The target is a DinB-like domain-containing protein.

Target sequence: MEKLLAQIQQLEKLLPENEKINPAVSKGSMGWHMEHTLLVINAIISTLKKSDPKDYKWRFEPKRMILFTFKRIFRGSVQAPEIVVPAKNFDLESLQKHIRITKAQIKTLENAKPNQHFQHPFLGVMNLEQTIKFLAIHTNHHIKIMKDILAK

Starting minibinder: QELSFDELVDRFLELAIDYARRDYGGEGEEEFLERLRRLFERSKRQSKNAREFQDEFMDAFRAEQ

In silico complex, binder last:
């Protein structure tokens, strides 16, 4: 959990660059990647908090093990649901508010049960610990893209 | 359709080799793949089920980082 909060602080430091674009790196602006990352975090936390820990059943998932072994999102990952695709109307002020909301949501995980869970369409079911690991890997993926937008 | 322990972990190895080949590209690939297969074989031999395999493999992989 500390890693995920530190990653959100990295996004916060990059906020002044939110309008920066670099089509050679990504079709999405800095702000697009920030908003997408925040949408994913909030949607997954919301789903996890609604789950009943008694329903959690661990299953071996080869693709999930690949993700946690290499800690990389590889080609062949299928795109996220529409709900996590940013709308066109985000700006500096809305991103600042969204970051604040996201930090608060992450902190609520302190009260979550270990076997509360999130069903990923391709990685299968993940309990609290695995979900936090996934969120950190996903957030890092977009932070790397954002750093490339700035450097290249 | 439940897969056996062997079928599940063999599928992981197939995916891992495929991912490594796509991302490595050239020098060091064969040495990395040999290490990966060795870790896989050891972890599979030491495990009775897929949960144990995951724990054994991940611990061994991290120790070699």
């Amino acid at each position: 959990m500390e890693k995920l909060l530190a990653q959100i602080q990295q996004l916060e430091k990059l906020l002044p660059e939110n309008e920066k674009i670099n089509p050679a790196v990504s079709k999405g602006s800095m702000g697009w990647h920030m908003e997408h990352t925040l949408l994913v975090i909030n949607a997954i936390i919301s789903t996890l908090k609604k789950s009943d820990p008694k329903d959690y059943k661990w299953r071996f998932e080869p693709k999930r093990m690949i993700l946690f072994t290499f800690k990389r999102i590889f080609r062949g990952s299928v795109q996220a649901p529409e709900i996590v695709v940013p709308a066109k109307n985000f700006d500096l002020e809305s991103l600042q508010k969204h970051i604040r909301i996201t930090k608060a949501q992450i902190k609520t995980l302190e009260n979550a049960k270990p076997n509360q869970h999130f069903q990923h369409p391709f990685l299968g079911v993940m309990n609290l610990e695995q979900t936090i690991k996934f969120l950190a890997i996903h957030t890092n993926h977009h932070i790397k893209i954002m750093k490339d937008i700035l450097a290249k | 359709q439940e897969l056996s322990f062997d079928e599940l972990v063999d599928r992981f190895l197939e995916l891992a080799i495929d991912y490594a080949r796509r991302d490595y590209g050239g020098e060091g690939e064969e040495e990395f793949l040999e290490r990966l297969r060795r870790l896989f074989e050891r972890s599979k031999r030491q495990s009775k089920n897929a949960r144990e395999f995951q724990d054994e493999f991940m611990d061994a992989f991290r120790a070699e980082q």

Every structure described here, and every gain, loss or neutral effect, is a computational estimate rather than a measurement.

With F to Y at position 12 and L to F at position 15, the binder is predicted to hold the target far more loosely than the starting design does. Both positions lie in helix 1. Y12 keeps target M65 and I66 and hydrogen-bonds to target T69, but loses target F60, while F15 meets the same target P62, K63 and I66 as the leucine. A hydroxyl in a greasy patch, or the bulk at 15, may cost more than the new bond repays. The starting design stays.

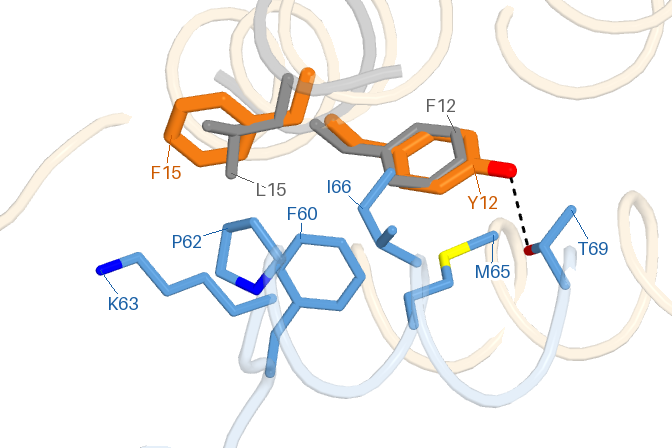
F to Y at position 12 and L to F at position 15, with old side chains gray, new ones orange, and target F60, P62, K63, M65, I66 and T69 blue. These views use one predicted model apiece and draw its polar contacts as dashes; only those that persist from model to model count as bonds in the text.

Per the model, L to E at position 8 with F to M at position 12 probably impairs recognition severely. Binder L8 and F12 both rest against target F60, and the variant cannot be placed reliably on the target. Adding a charge and removing a ring plausibly undermines this hydrophobic cluster. Both mutations are dropped.

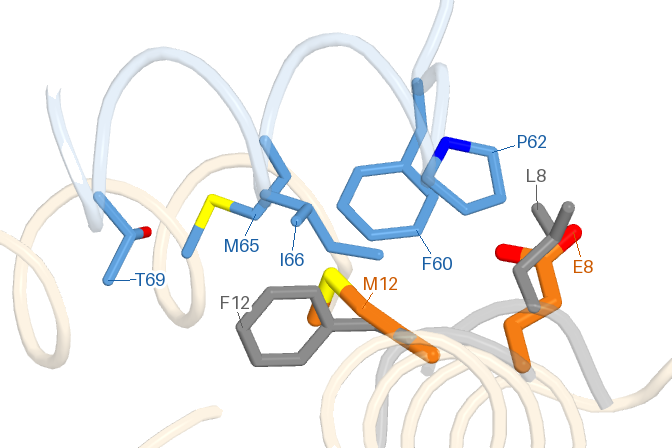
L to E at position 8 and F to M at position 12, with target F60, M65 and I66.

The predicted affinity for F to I at position 12 with F to W at position 53 is heavily compromised. The original rings converge on target F60 and M65 from helices 1 and 3. No dependable complex emerges, so although both replacements are hydrophobic, their shapes may not fit together here. Neither is kept.

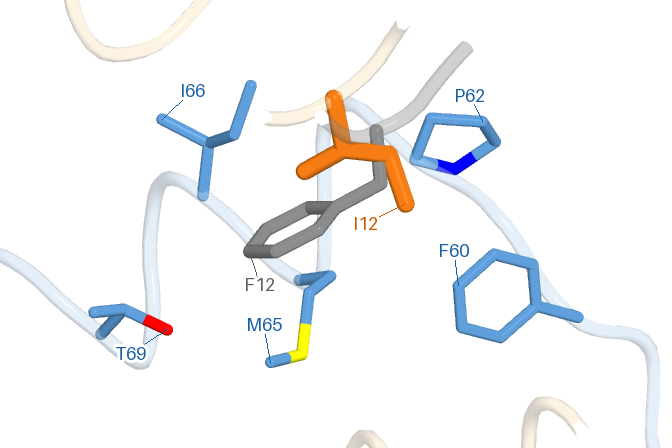
F to I at position 12, with target F60, P62, M65, I66 and T69.

With Y to F at position 19 and A to P at position 50, the binder is predicted to bind more tightly. In helix 1, F19 retains the tyrosine's contacts with target I66 and F74 and adds target F70 and R72, while binder D23 loses target F74. P50, in helix 3, touches target F60 as the alanine did. Shedding the hydroxyl may let ring 19 settle among nonpolar neighbours, and proline may steady the beginning of its helix, but their contributions cannot be separated. This becomes the best design so far.

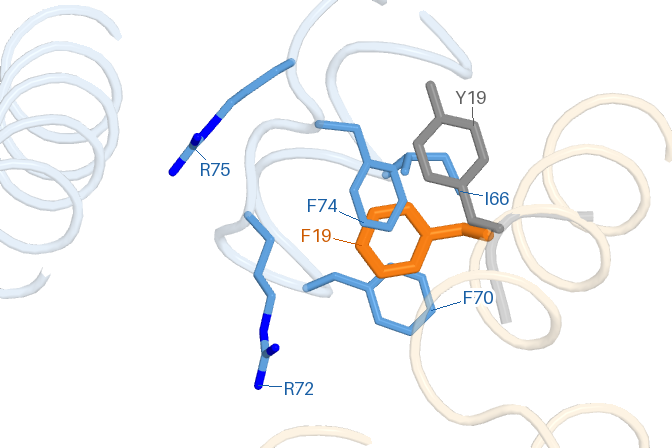
Y to F at position 19, with target I66, F70, R72, F74 and R75.

Per the model, R to I at position 22 with D to E at position 23 probably leaves recognition intact. In this stretch of helix 1, I22 gives up the arginine's contact with target F74, while E23, still acidic, preserves the aspartate's salt bridge to target R72. Binder Y24 picks up target F70, perhaps offsetting the loss. The mutations are not carried forward.

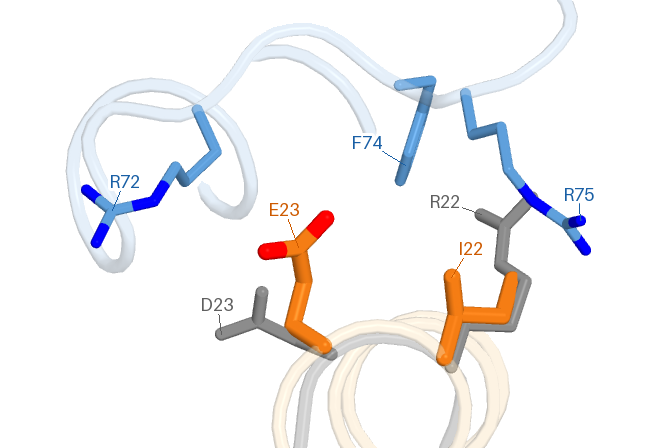
R to I at position 22 and D to E at position 23, with target R72, F74 and R75.

Computed affinity for L to K at position 8 with D to S at position 23 is essentially unaltered. K8 still leans on target F60, presumably through its long hydrocarbon stem. S23 loses the salt bridge and only grazes target R72 and F74, which suggests that the charge pair is dispensable. The best design so far is unchanged.

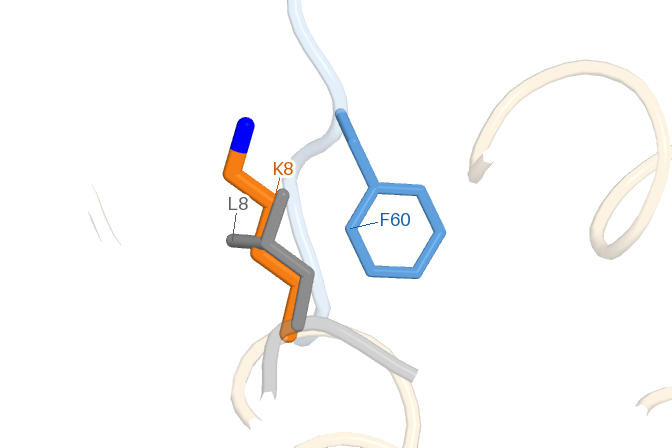
L to K at position 8, with target F60.

For V to F at position 9 with R to Y at position 51, the prediction is much looser binding. V9 in helix 1 only brushes target F60, and R51 in helix 3 lies against target W58. The variant has no trustworthy placement, so contacts cannot tell whether crowding at 9 or losing the arginine matters more. Both are discarded.

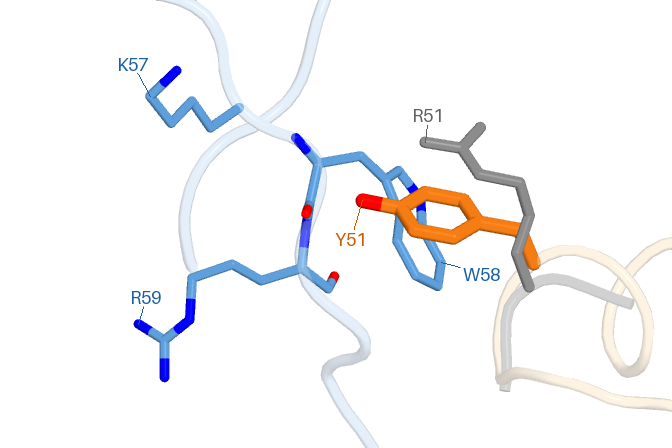
R to Y at position 51, overlaid on the earlier design's pose, with target K57, W58 and R59.

The model indicates that L to V at position 15 with F to V at position 61 probably harms recognition greatly. Binder L15 reaches target P62, K63 and I66, and F61 in helix 3 covers target T69 and F70. The new binding mode is unresolved, but valine may be too short to fill these spaces. L15 and F61 stay.

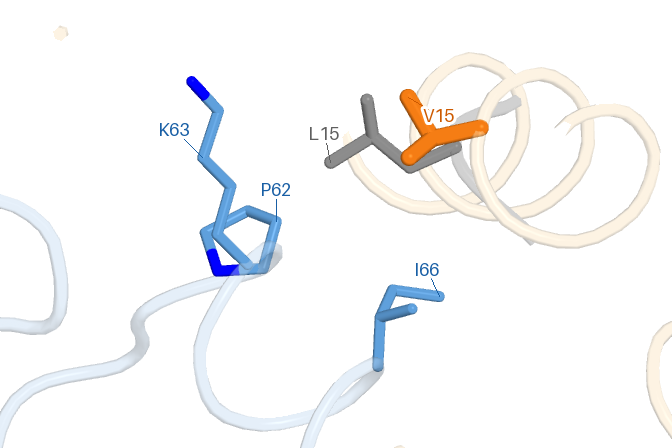
L to V at position 15, with target P62, K63 and I66.

Expected affinity for R to V at position 51 with F to Y at position 53 is badly compromised. Binder R51 contacts target W58, and binder F53 sits against target F60 and M65. With no reliable new structure, the possible causes include valine's short reach, its poor fit to helices, and a hydroxyl pushed into nonpolar surroundings. The pair is set aside.

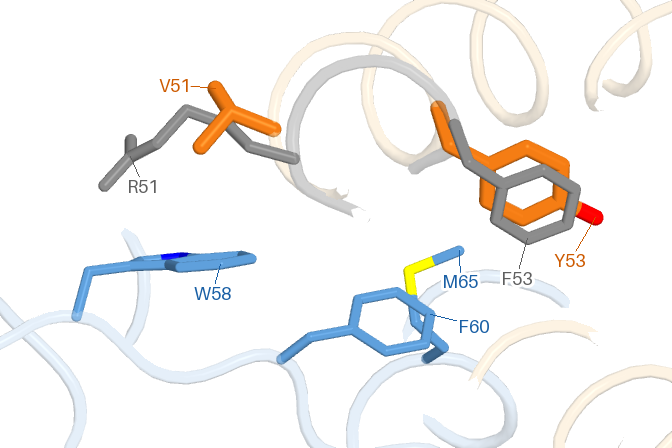
R to V at position 51 and F to Y at position 53, with target W58, F60 and M65.

Carrying F to L at position 32 and F to I at position 57, the binder is modelled as binding far more weakly. F32 in helix 2 meets target F70, and F57 in helix 3 meets target M65. The variant finds no convincing position on the target. Smaller side chains may leave gaps at the interface or between the binder's helices, and both rings are retained.

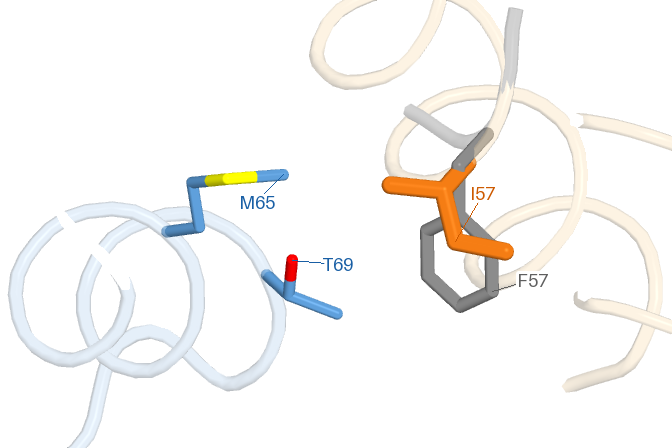
F to I at position 57, with target M65 and T69.

Per the model, F to V at position 12 with P to Y at position 50 probably impairs recognition sharply. V12 touches target F60 and P62 in place of M65 and I66, while Y50 keeps the proline's contact with target F60. Binder F57 gains target T69, but binder R11 and L15 both lose target P62, and L15 also loses target K63. The pattern suggests that helix 1 sits differently, perhaps for want of the ring at 12. Neither mutation is kept.

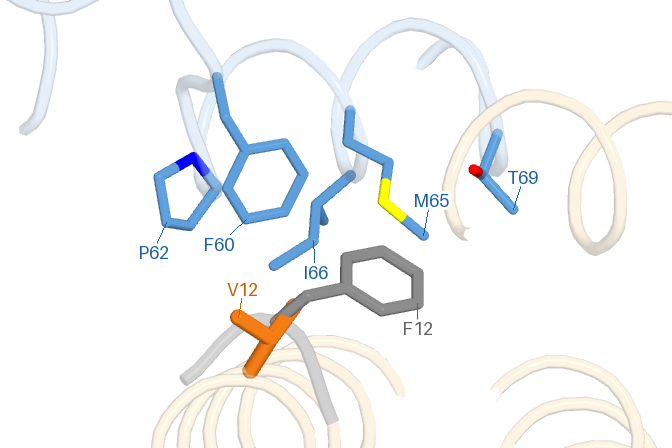
F to V at position 12, with target F60, P62, M65 and I66.

Predicted affinity for Q to Y at position 54 with M to I at position 58, both in helix 3, is compromised. Y54 adds target W58 and F60 to the glutamine's contact with M65, whereas I58 holds target M65 but loses F68 and T69. Binder D23 gains target F74, binder F57 gains target T69, and binder L15 loses target K63. Methionine's flexible reach may be worth more than the added contacts, or the tyrosine may fit awkwardly. This design is dropped.

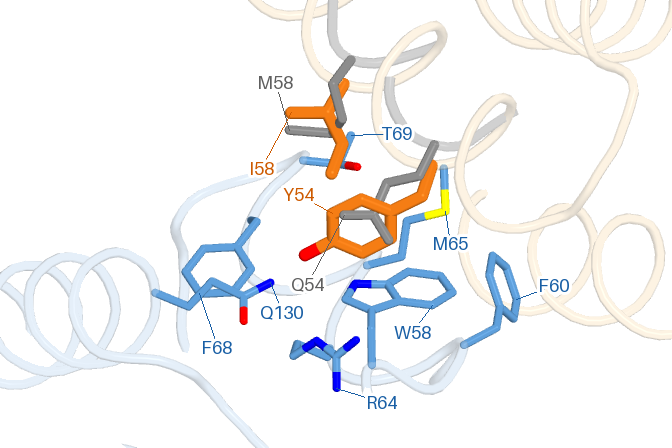
Q to Y at position 54 and M to I at position 58, with target W58, F60, M65, F68 and T69.

With R to I at position 51 and F to T at position 61, much looser binding is expected. The original residues support opposite ends of helix 3, R51 on target W58 and F61 on target T69 and F70. The variant's placement is uncertain, but shorter, beta-branched side chains could weaken both supports. Neither is adopted.

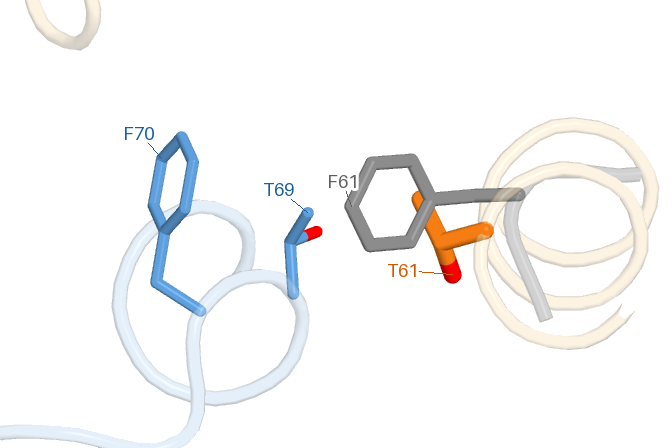
F to T at position 61, with target T69 and F70.

Per the model, D to N at position 23 with F to W at position 57 probably enhances recognition. W57 keeps target M65 and now both presses against and hydrogen-bonds to target T69. N23 gives up the salt bridge to target R72 and only skims R75. Binder Y24 gains target F70 as binder A16 loses it, and binder L15 and M58 lose target K63 and M65, respectively. An indole offers a broad nonpolar face plus an NH donor, a plausible match for methionine beside threonine, though the tryptophan is not tested alone. Both mutations join the best design so far.

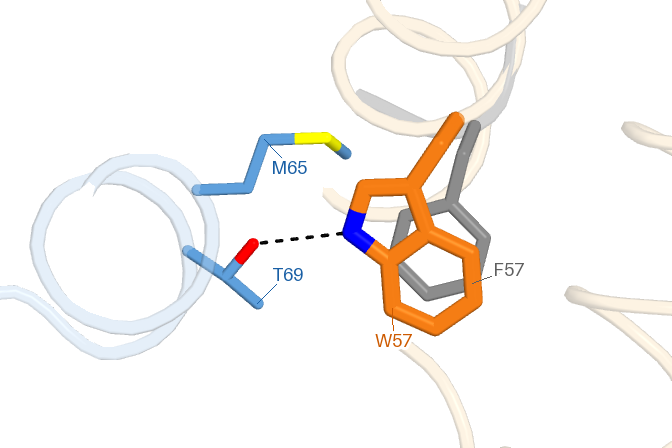
F to W at position 57, with target M65 and T69.

Modelled affinity for F to M at position 12 with Q to D at position 54 is severely compromised. Binder F12 now spans target F60, P62, M65 and I66, and binder Q54 lies along target W58 and M65. No credible complex forms in the calculation. Methionine may not replace so broad a ring, and aspartate brings a charge close to hydrophobic groups. Both are rejected.

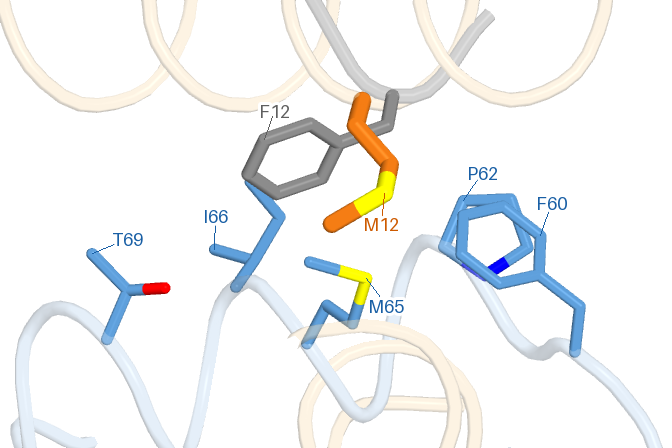
F to M at position 12, overlaid on the earlier design's pose, with target F60, P62, M65 and I66.

With F to L at position 53 and Q to H at position 54, the binder is predicted to attach far more loosely. The original residues share target M65, with F53 also on target F60 and Q54 on target W58. The new contacts are undetermined, but leucine may underfill the site, and histidine is less adaptable than glutamine. The best design so far stands.

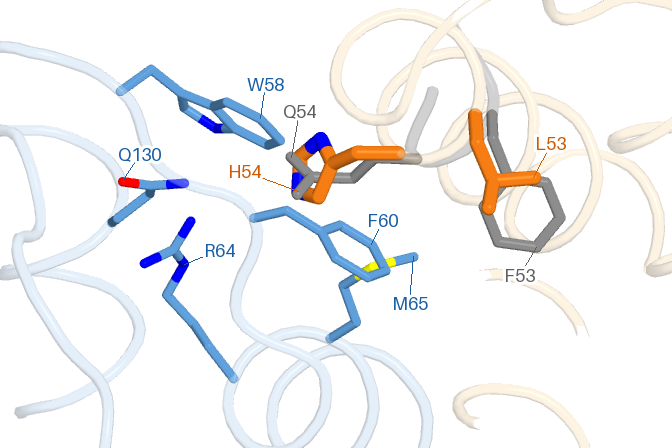
F to L at position 53 and Q to H at position 54, with target W58, F60 and M65.

According to the model, R to S at position 22 with F to D at position 53 probably damages recognition greatly. Binder R22 makes only glancing contact with target G76, whereas binder F53 nestles against target F60 and M65. The variant cannot be positioned with any certainty. A carboxylate in that greasy site is the likelier cause, though the pairing leaves this unproven. Neither mutation is kept.

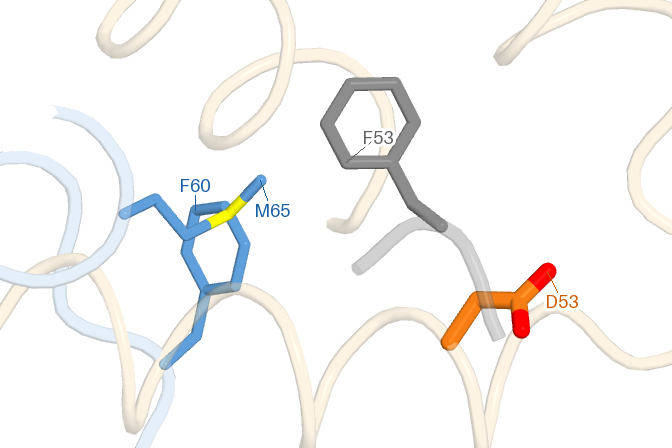
F to D at position 53, overlaid on the earlier design's pose, with target F60 and M65.

The best design overall carries Y to F at position 19, D to N at position 23, A to P at position 50 and F to W at position 57. It is predicted to bind far better than the start, through a confidently modelled interface.

Final sequence: QELSFDELVDRFLELAIDFARRNYGGEGEEEFLERLRRLFERSKRQSKNPREFQDEWMDAFRAEQ

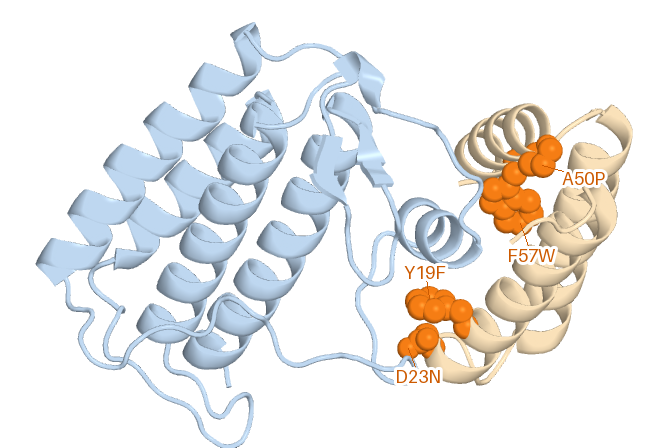
The whole final complex, with the target pale blue, the binder pale orange, and side chains that differ from the start as orange spheres.

The predictions favor a largely aromatic binder face covering the target's hydrophobic stretch from W58 to F74. At its centre they favor phenylalanine at binder positions 12 and 53, around target F60 and M65. Every design replacing either fares far worse, though always alongside a second mutation. They also favor phenylalanine at 19 for target I66, F70 and F74, together with proline at 50, and tryptophan at 57 to cover target M65 and hydrogen-bond to T69.

Around that centre, the preferred binder keeps leucine at 15, rings at 32 and 61, and long, flexible side chains at 51, 54 and 58. Positions 22 and 23 appear tolerant, with no need for a salt bridge, and position 8 accepts lysine. The predictions argue against shrinking the interface rings, introducing beta-branched residues at the main contacts, and placing acids or hydroxyls against target F60 and M65.